# Side-chain changes in a minibinder against an anti-sigma factor antagonist

The target was an anti-sigma factor antagonist from Actinomycetes.

Target sequence: MGKDRVSVDEGRVADTADTNEQAGPEPLSVTRTDVDGVTVVTVTGEVDHHTSGALRRALAPADPDGTRTVADLSGVPFMDSSGINVLIAAHQAHAPGGWLRLAGVRRPVLRTLEIVGLTPLLACYPSVHDALGG

Starting binder sequence: SPYEILKGLIGIFLQIVLFLKITEKELKAIRKQSIKSINKYMDENMDSEKQKEEIREAFAEAYKIALDHIRN

Predicted complex (target, then binder):
Amino acid sequence: MGKDRVSVDEGRVADTADTNEQAGPEPLSVTRTDVDGVTVVTVTGEVDHHTSGALRRALAPADPDGTRTVADLSGVPFMDSSGINVLIAAHQAHAPGGWLRLAGVRRPVLRTLEIVGLTPLLACYPSVHDALGG
Amino acid sequence: SPYEILKGLIGIFLQIVLFLKITEKELKAIRKQSIKSINKYMDENMDSEKQKEEIREAFAEAYKIALDHIRN
Repeated sequence: MGKDRVSVDEGRVADTADTNEQAGPEPLSVTRTDVDGVTVVTVTGEVDHHTSGALRRALAPADPDGTRTVADLSGVPFMDSSGINVLIAAHQAHAPGGWLRLAGVRRPVLRTLEIVGLTPLLACYPSVHDALGG
Repeated sequence: SPYEILKGLIGIFLQIVLFLKITEKELKAIRKQSIKSINKYMDENMDSEKQKEEIREAFAEAYKIALDHIRN
């Protein structure tokens, strides 16, 4: 609701594009679709301590005995330790009856996963299309 | 800094193992990948041999803690 107080005319809004958007907790943009029985979760934005709760909720399997999920992370430029913990927890929550696959992980995030040794555990695909067929 | 980034990532490695109840086989696979990635990152981004050795020691200690945790 803080948005109502910041409703300003064009002259003042135009000069605040980069300086005001982190005034409080900001949600990730998350959408969910179903593709042939696979839940595709599309995530856009930075994942940190403020936003990781939204990611955790988005990736929670609806049916722990058989949910198959593709997390489209192509819109995520940054992820800290809280986000990585969410990915691991989601991976484990889908096992053994379902699975979690990651699609479009950007290079900085992918390098982090490689350095912490998680790529054997977290299945990464170049695209959602690959994750759905693979 | 590269040094501080690696120190933080070693902490995440340990948190993963202590929290998520991985198997010894999984830990060995994670360690093998981590060692390769850490060495590559240090070669590309760090010049200080003292700092590189500190990172190697920190990771070796984290692995020992993780392994002892799994076995107990």

Every structure and binding outcome here was predicted by computation, and none was measured.

## Round 1: Ser34Ala

Ser34Ala, in the binder's second helix, came out behind the starting design in the prediction. The serine had hydrogen-bonded to the target backbone at Ile115, Val116 and Gly117, where a helix gives way to a loop. With alanine, the binder could not be placed reliably. The hydroxyl probably served as an anchor, which a methyl group cannot replace.

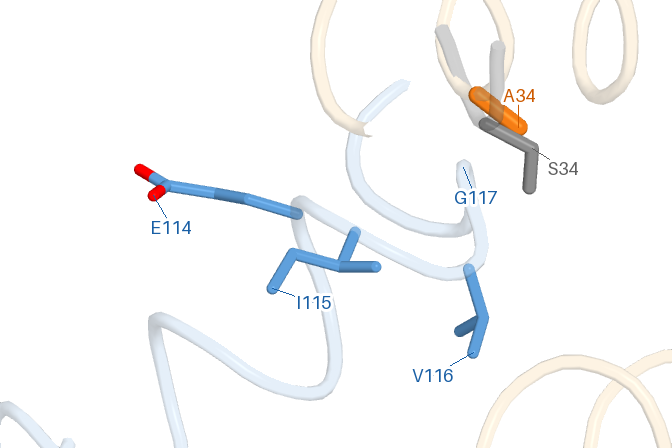
Ser34Ala beside target Glu114, Ile115, Val116 and Gly117, with the old side chain in gray, the new one in orange and target residues in blue. These views use one predicted model apiece and draw its polar contacts as dashes; the text goes by what most predictions agree on, which may be fewer bonds.

## Round 2: Gln33Glu

Gln33Glu, one position earlier, finished about level with the start and was not kept. Like glutamine, glutamate lay against target Gly117 and Pro120, and it added a hydrogen bond to Thr119. Other contacts came and went, with binder Ser34 losing its bond to target Gly117, so gains and losses may have cancelled.

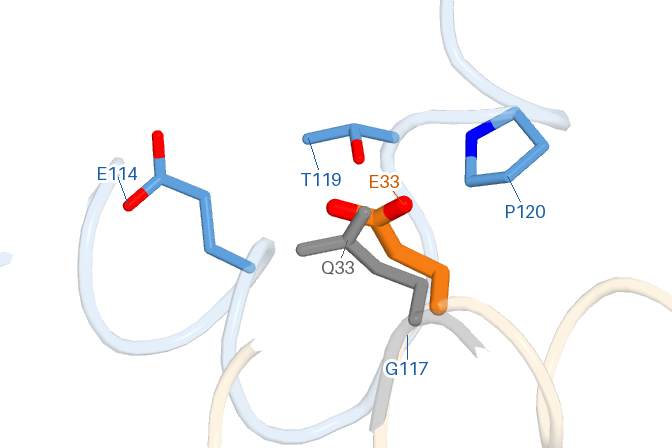
Gln33Glu with target Glu114, Gly117, Thr119 and Pro120.

## Round 3: Ala29Ser

Ala29Ser, also in the second helix, made little difference to the prediction. Alanine had only grazed target Pro120, and serine found no lasting partner, so little seemed to be at stake. The starting design remained the current lead.

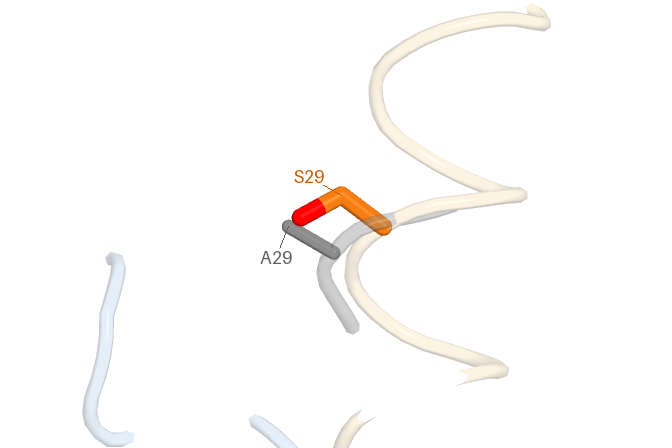
Ala29Ser, with no target residue near enough to draw.

## Round 4: Ile30Met

Ile30Met, in the second helix, came out far ahead in the prediction and became the current lead. Isoleucine had rested against target Gly117, whereas methionine reached Leu121 as well. A longer, flexible side chain without a branch near the backbone probably fitted this nonpolar stretch of loop better.

The effects spread to the binder's first helix, where Phe13 now met target Val116 and Phe19 met target Ile88 and Gln92. In exchange, binder Gln33 left target Gly117, and binder Ser37 lost its hydrogen bond to the backbone of target Glu114.

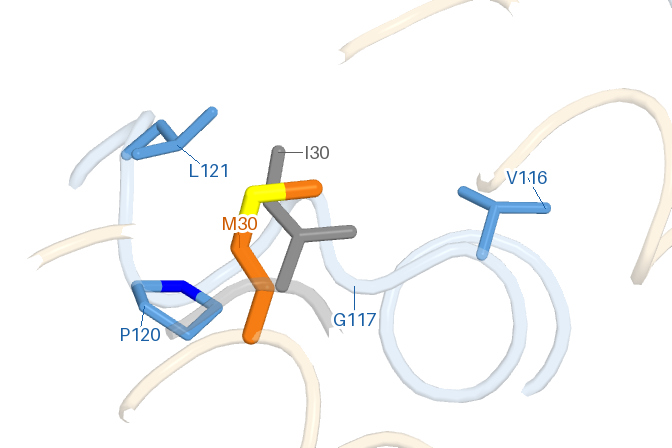
Ile30Met with target Val116, Gly117, Pro120 and Leu121.

## Round 5: Ser37Ala

Adding Ser37Ala to the Met30 design left the prediction about where it was, and the change was not retained. Both side chains sat against target Glu114 and Ile115 from the binder's second helix. The serine hydroxyl no longer bonded to the target in the current lead, which may explain why it was dispensable.

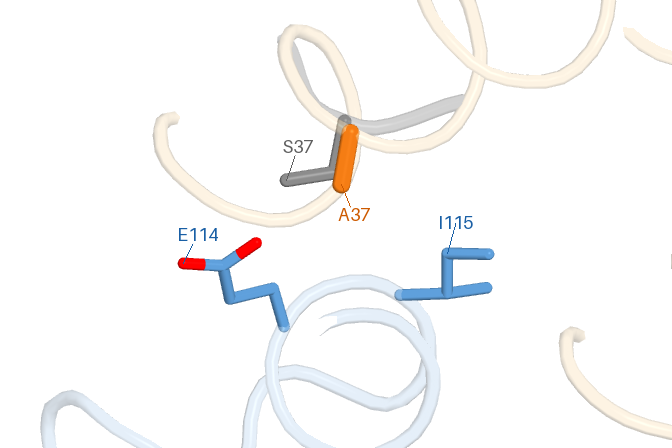
Ser37Ala next to target Glu114 and Ile115.

## Round 6: Phe13Val

With Phe13Val in the first helix, the design fell behind the current lead in the prediction. Valine still touched target Val116, but binder Ile22 lost target Leu121, and binder Ser34 lost its hydrogen bond to target Gly117. The smaller side chain probably filled the space less well than the ring, loosening the fit elsewhere.

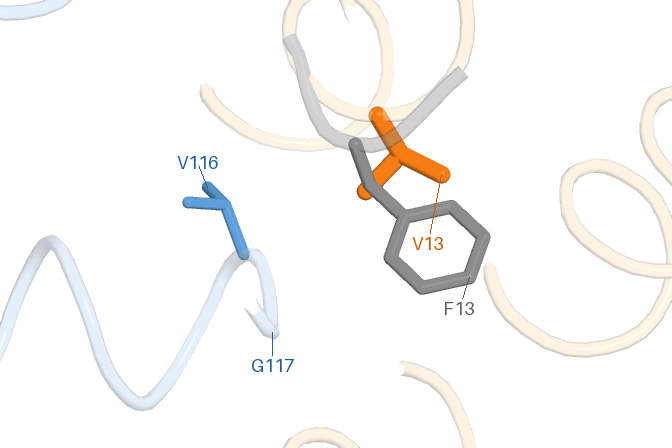
Phe13Val with target Val116 and Gly117.

## Round 7: Leu6Phe

Leu6Phe, early in the first helix, came out far behind. Either residue contacted target Ile115, but with phenylalanine, binder Phe19 parted from target Ile88 and Gln92, and binder Ile22 from target Leu121. Extra bulk at one end of the helix may have tilted the other end away.

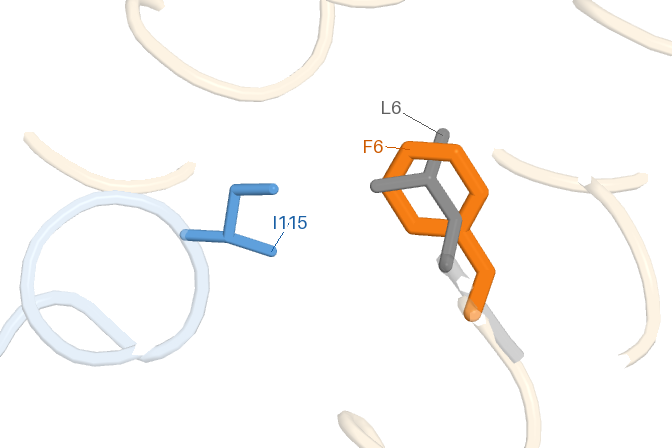
Leu6Phe beside target Ile115, with the old binder overlaid on the new pose.

## Round 8: Gln33Asn

Gln33Asn put the design far behind the current lead in the prediction. In that lead, glutamine spanned target Glu114 and Pro120, while asparagine reached only Pro120. Binder Phe19 also lost target Ile88 and Gln92. Asparagine has the same amide on a chain one carbon shorter, which suggests that reach mattered here.

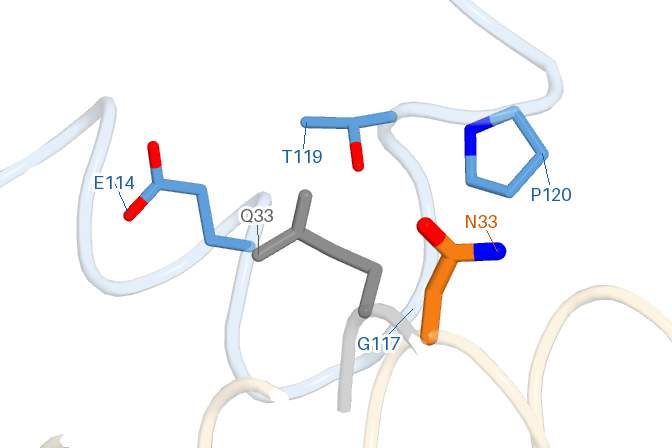
Gln33Asn among target Glu114, Gly117, Thr119 and Pro120.

## Round 9: Phe13Asn

For Phe13Asn, the prediction placed the design far behind. Asparagine stayed against target Val116 and even hydrogen-bonded to its backbone, while binder Phe19 lost target Gln92 and binder Ile22 lost target Leu121. The new bond apparently could not make up for putting a small polar amide where a large nonpolar ring had been.

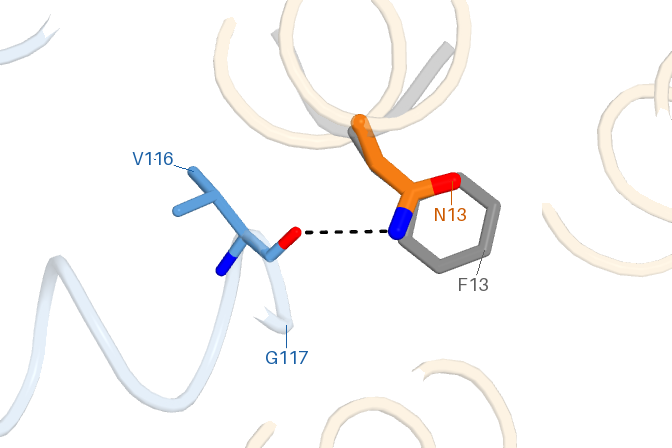
Phe13Asn near target Val116 and Gly117.

## Round 10: Ser37Val

Ser37Val landed far behind the current lead. Valine kept serine's contacts with target Glu114 and Ile115, and binder Gln33 gained contact with target Gly117 and a hydrogen bond to Thr119. However, binder Phe19 came away from target Ile88 and Gln92, as did binder Ile22 from target Leu121. Since alanine had been tolerated, valine's branched bulk was a likelier cause than the missing hydroxyl.

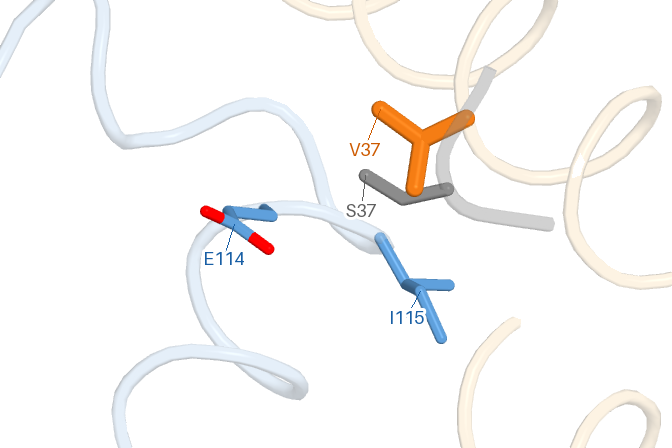
Ser37Val with target Glu114 and Ile115.

## Round 11: Glu44Met

Glu44Met, farther along the second helix, roughly tied with the current lead and was left out. Glutamate had only brushed target Arg111, and methionine made no consistent contact. The opposite charges had seemingly contributed little at this edge of the interface.

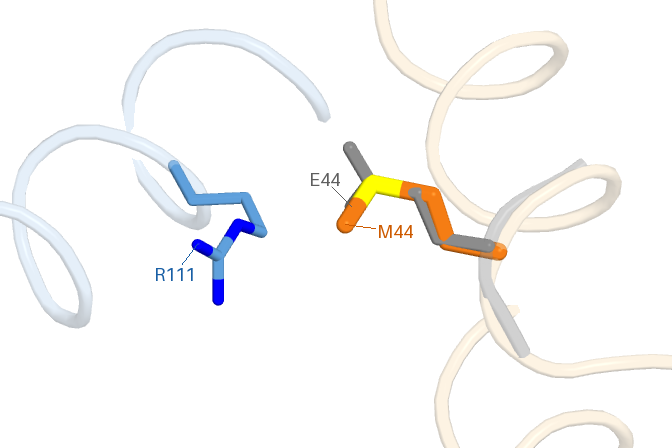
Glu44Met and target Arg111.

## Round 12: Phe13Leu

Phe13Leu came out far behind in the prediction. Leucine preserved the contact with target Val116, yet binder Phe19 lost target Ile88 and Gln92, and binder Ile22 lost target Leu121. Together with valine and asparagine, this suggested that the ring's size and flat shape mattered beyond being hydrophobic. The contacts did not explain why leucine fared worse than valine.

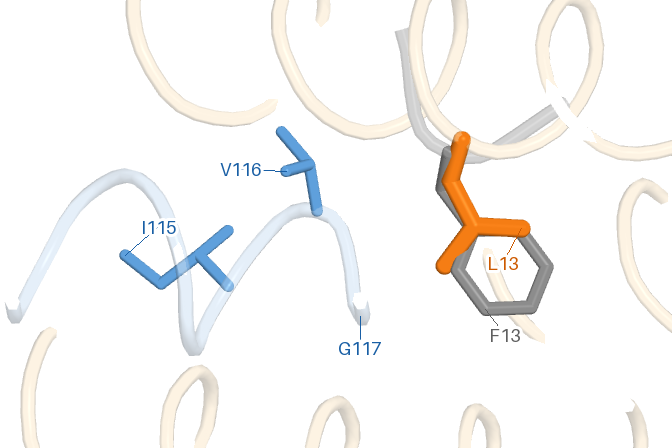
Phe13Leu with target Ile115, Val116 and Gly117.

## Round 13: Glu26Phe

Glu26Phe, early in the second helix, dropped the design far behind the current lead. Glutamate had leaned on target Leu121, possibly through the carbon portion of its side chain, but phenylalanine held no stable contact. The binder shifted, separating its Leu9 from target Val116 and its Ile16 from target Ile88 and Leu118. The rigid ring may not have fitted the original arrangement.

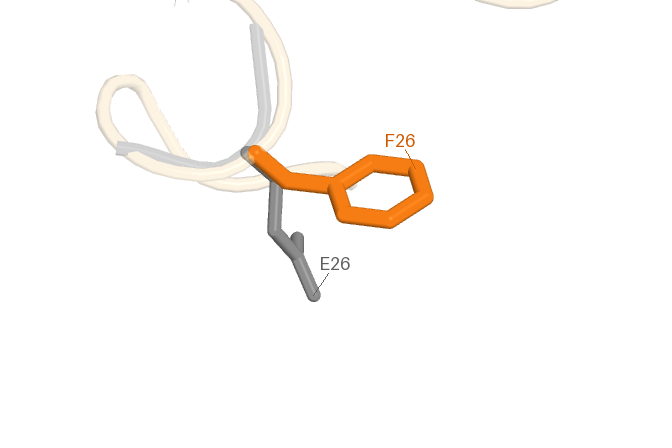
Glu26Phe, with the old binder overlaid on the new pose and no target residue close enough to show.

## Round 14: Ile12Ser

Ile12Ser, in the first helix, ended up behind in the prediction. Isoleucine had touched target Ser81 and Val116, and serine retained only Val116. Binder Phe19 again lost target Ile88 and Gln92. A small polar residue probably lacked the nonpolar surface to bridge these two target helices.

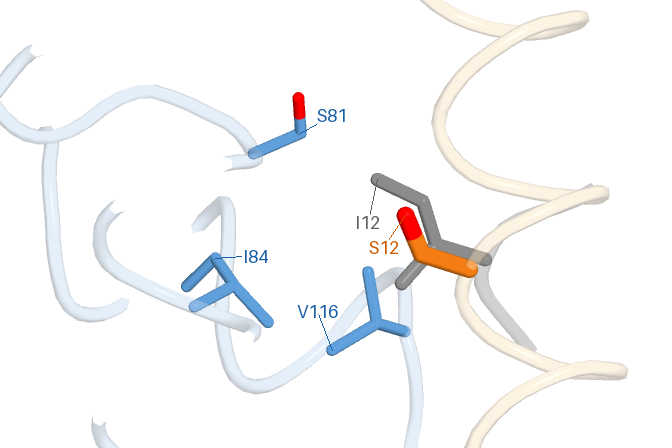
Ile12Ser with target Ser81, Ile84 and Val116.

## Round 15: Gln33Trp

Gln33Trp came out behind by a wide margin. Tryptophan kept target Pro120 but gave up Glu114. New hydrogen bonds linked binder Lys21, Ser34 and Ser37 to target Gln92, Val116 and Glu114 respectively, while binder Phe19 lost target Ile88 and Gln92, and binder Leu20 also lost Gln92. With both a shorter and a bulkier residue behind, and glutamate level in the starting design, position 33 appeared to prefer glutamine's dimensions.

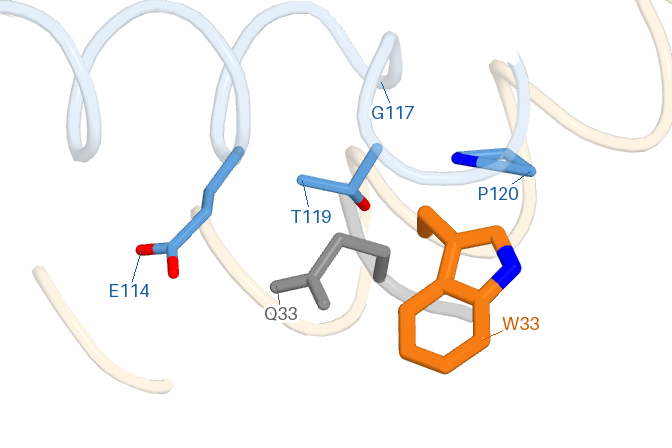
Gln33Trp beside target Glu114, Gly117, Thr119 and Pro120.

## Round 16: Phe19Gln

Phe19Gln, at the end of the first helix, ran about even with the current lead and was not adopted. The ring had lain against target Ile88 and Gln92, which glutamine only skimmed, and binder Gln15 gained a hydrogen bond to target Asn85. That bond may have compensated. Alternatively, the loss of Phe19 contacts in earlier rounds may have been a symptom of a disturbed fit more than a cause.

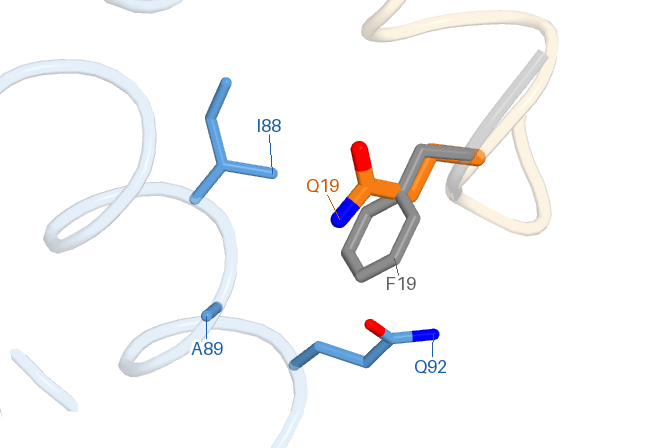
Phe19Gln with target Ile88, Ala89 and Gln92.

## Round 17: Gln15Leu

Gln15Leu, a helical turn earlier, came out neither ahead nor behind, so the current lead stood. Glutamine had made only glancing contact with target Asn85, and leucine did not settle against the target. The position seemed peripheral.

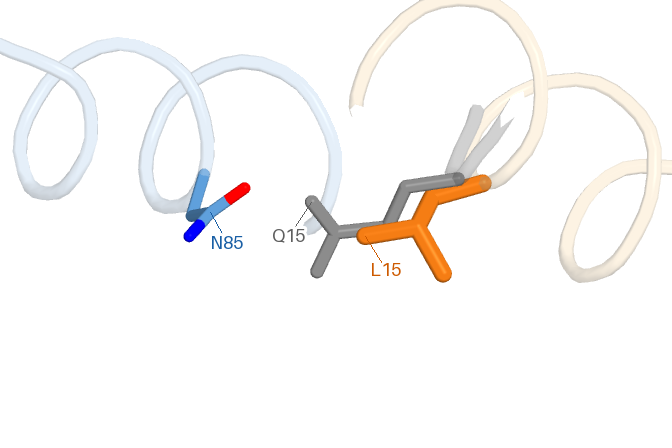
Gln15Leu near target Asn85.

## Round 18: Leu20His

Leu20His, in the loop between the binder's first two helices, came out ahead in the prediction and became the current lead. Leucine had contacted target Ile88, His91 and Gln92. Histidine kept Ile88, settled against Asn85 and Ala89, and hydrogen-bonded to Asn85. Its ring offers both a flat face and polar nitrogens, which probably suited this partly polar target helix.

The backbone of binder Lys21 also bonded to target Gln92, and binder Gln33 regained target Gly117. The design advanced even though binder Phe19 lost target Ile88 and Gln92, and binder Ile22 lost target Leu121.

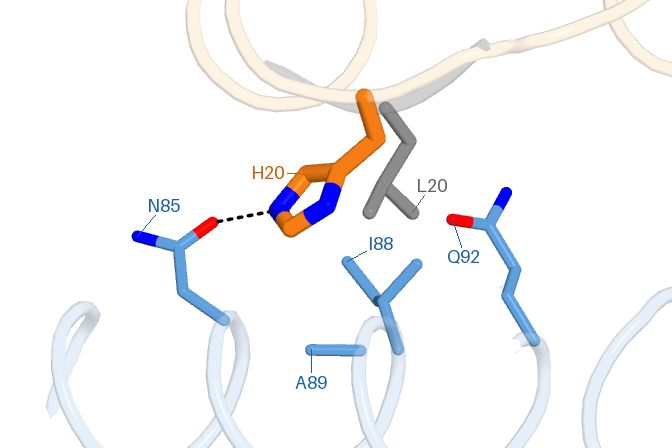
Leu20His with target Asn85, Ile88, Ala89 and Gln92, the old binder overlaid on the new pose.

## The resulting design: Leu20His + Ile30Met

The best design overall carried Leu20His + Ile30Met. It came out far ahead of the start, with a confidently predicted interface.

Final binder sequence: SPYEILKGLIGIFLQIVLFHKITEKELKAMRKQSIKSINKYMDENMDSEKQKEEIREAFAEAYKIALDHIRN

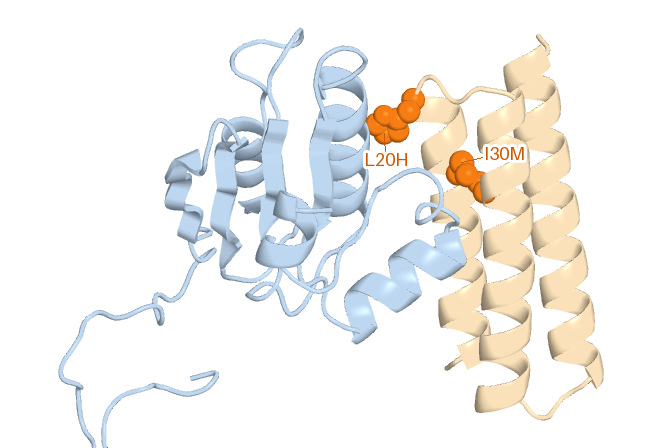
The whole final complex, with the target in pale blue, the binder in pale orange and the Leu20His + Ile30Met side chains as orange spheres.

## What this target wants from a binder

The predictions favored nonpolar cover over target Ile115, Val116, Leu118 and Ile88, supplied by binder Leu6, Leu9, Ile12, Phe13, Ile16 and Tyr41. Shape seemed to count: phenylalanine beat every alternative tried at 13, leucine beat phenylalanine at 6, and isoleucine beat serine at 12. Positions 9, 16 and 41 were never varied, so their roles rested on modelled contacts alone.

Around the target's Gly117 to Leu121 loop, the preferred binder had a serine at 34 to hydrogen-bond with the backbone, a flexible methionine at 30 to reach Leu121, a glutamine-sized residue at 33 and a small one at 37. Opposite target Asn85 and Ile88, the predictions favored histidine at binder position 20, able both to pack and to hydrogen-bond.

The changes tried at binder positions 15, 19, 29 and 44 made little difference. The predictions argued against removing the Ser34 hydroxyl, shrinking the side chains at 12, 13 or 33, and adding bulk at 6, 26, 33 or 37, even where such a change brought new hydrogen bonds.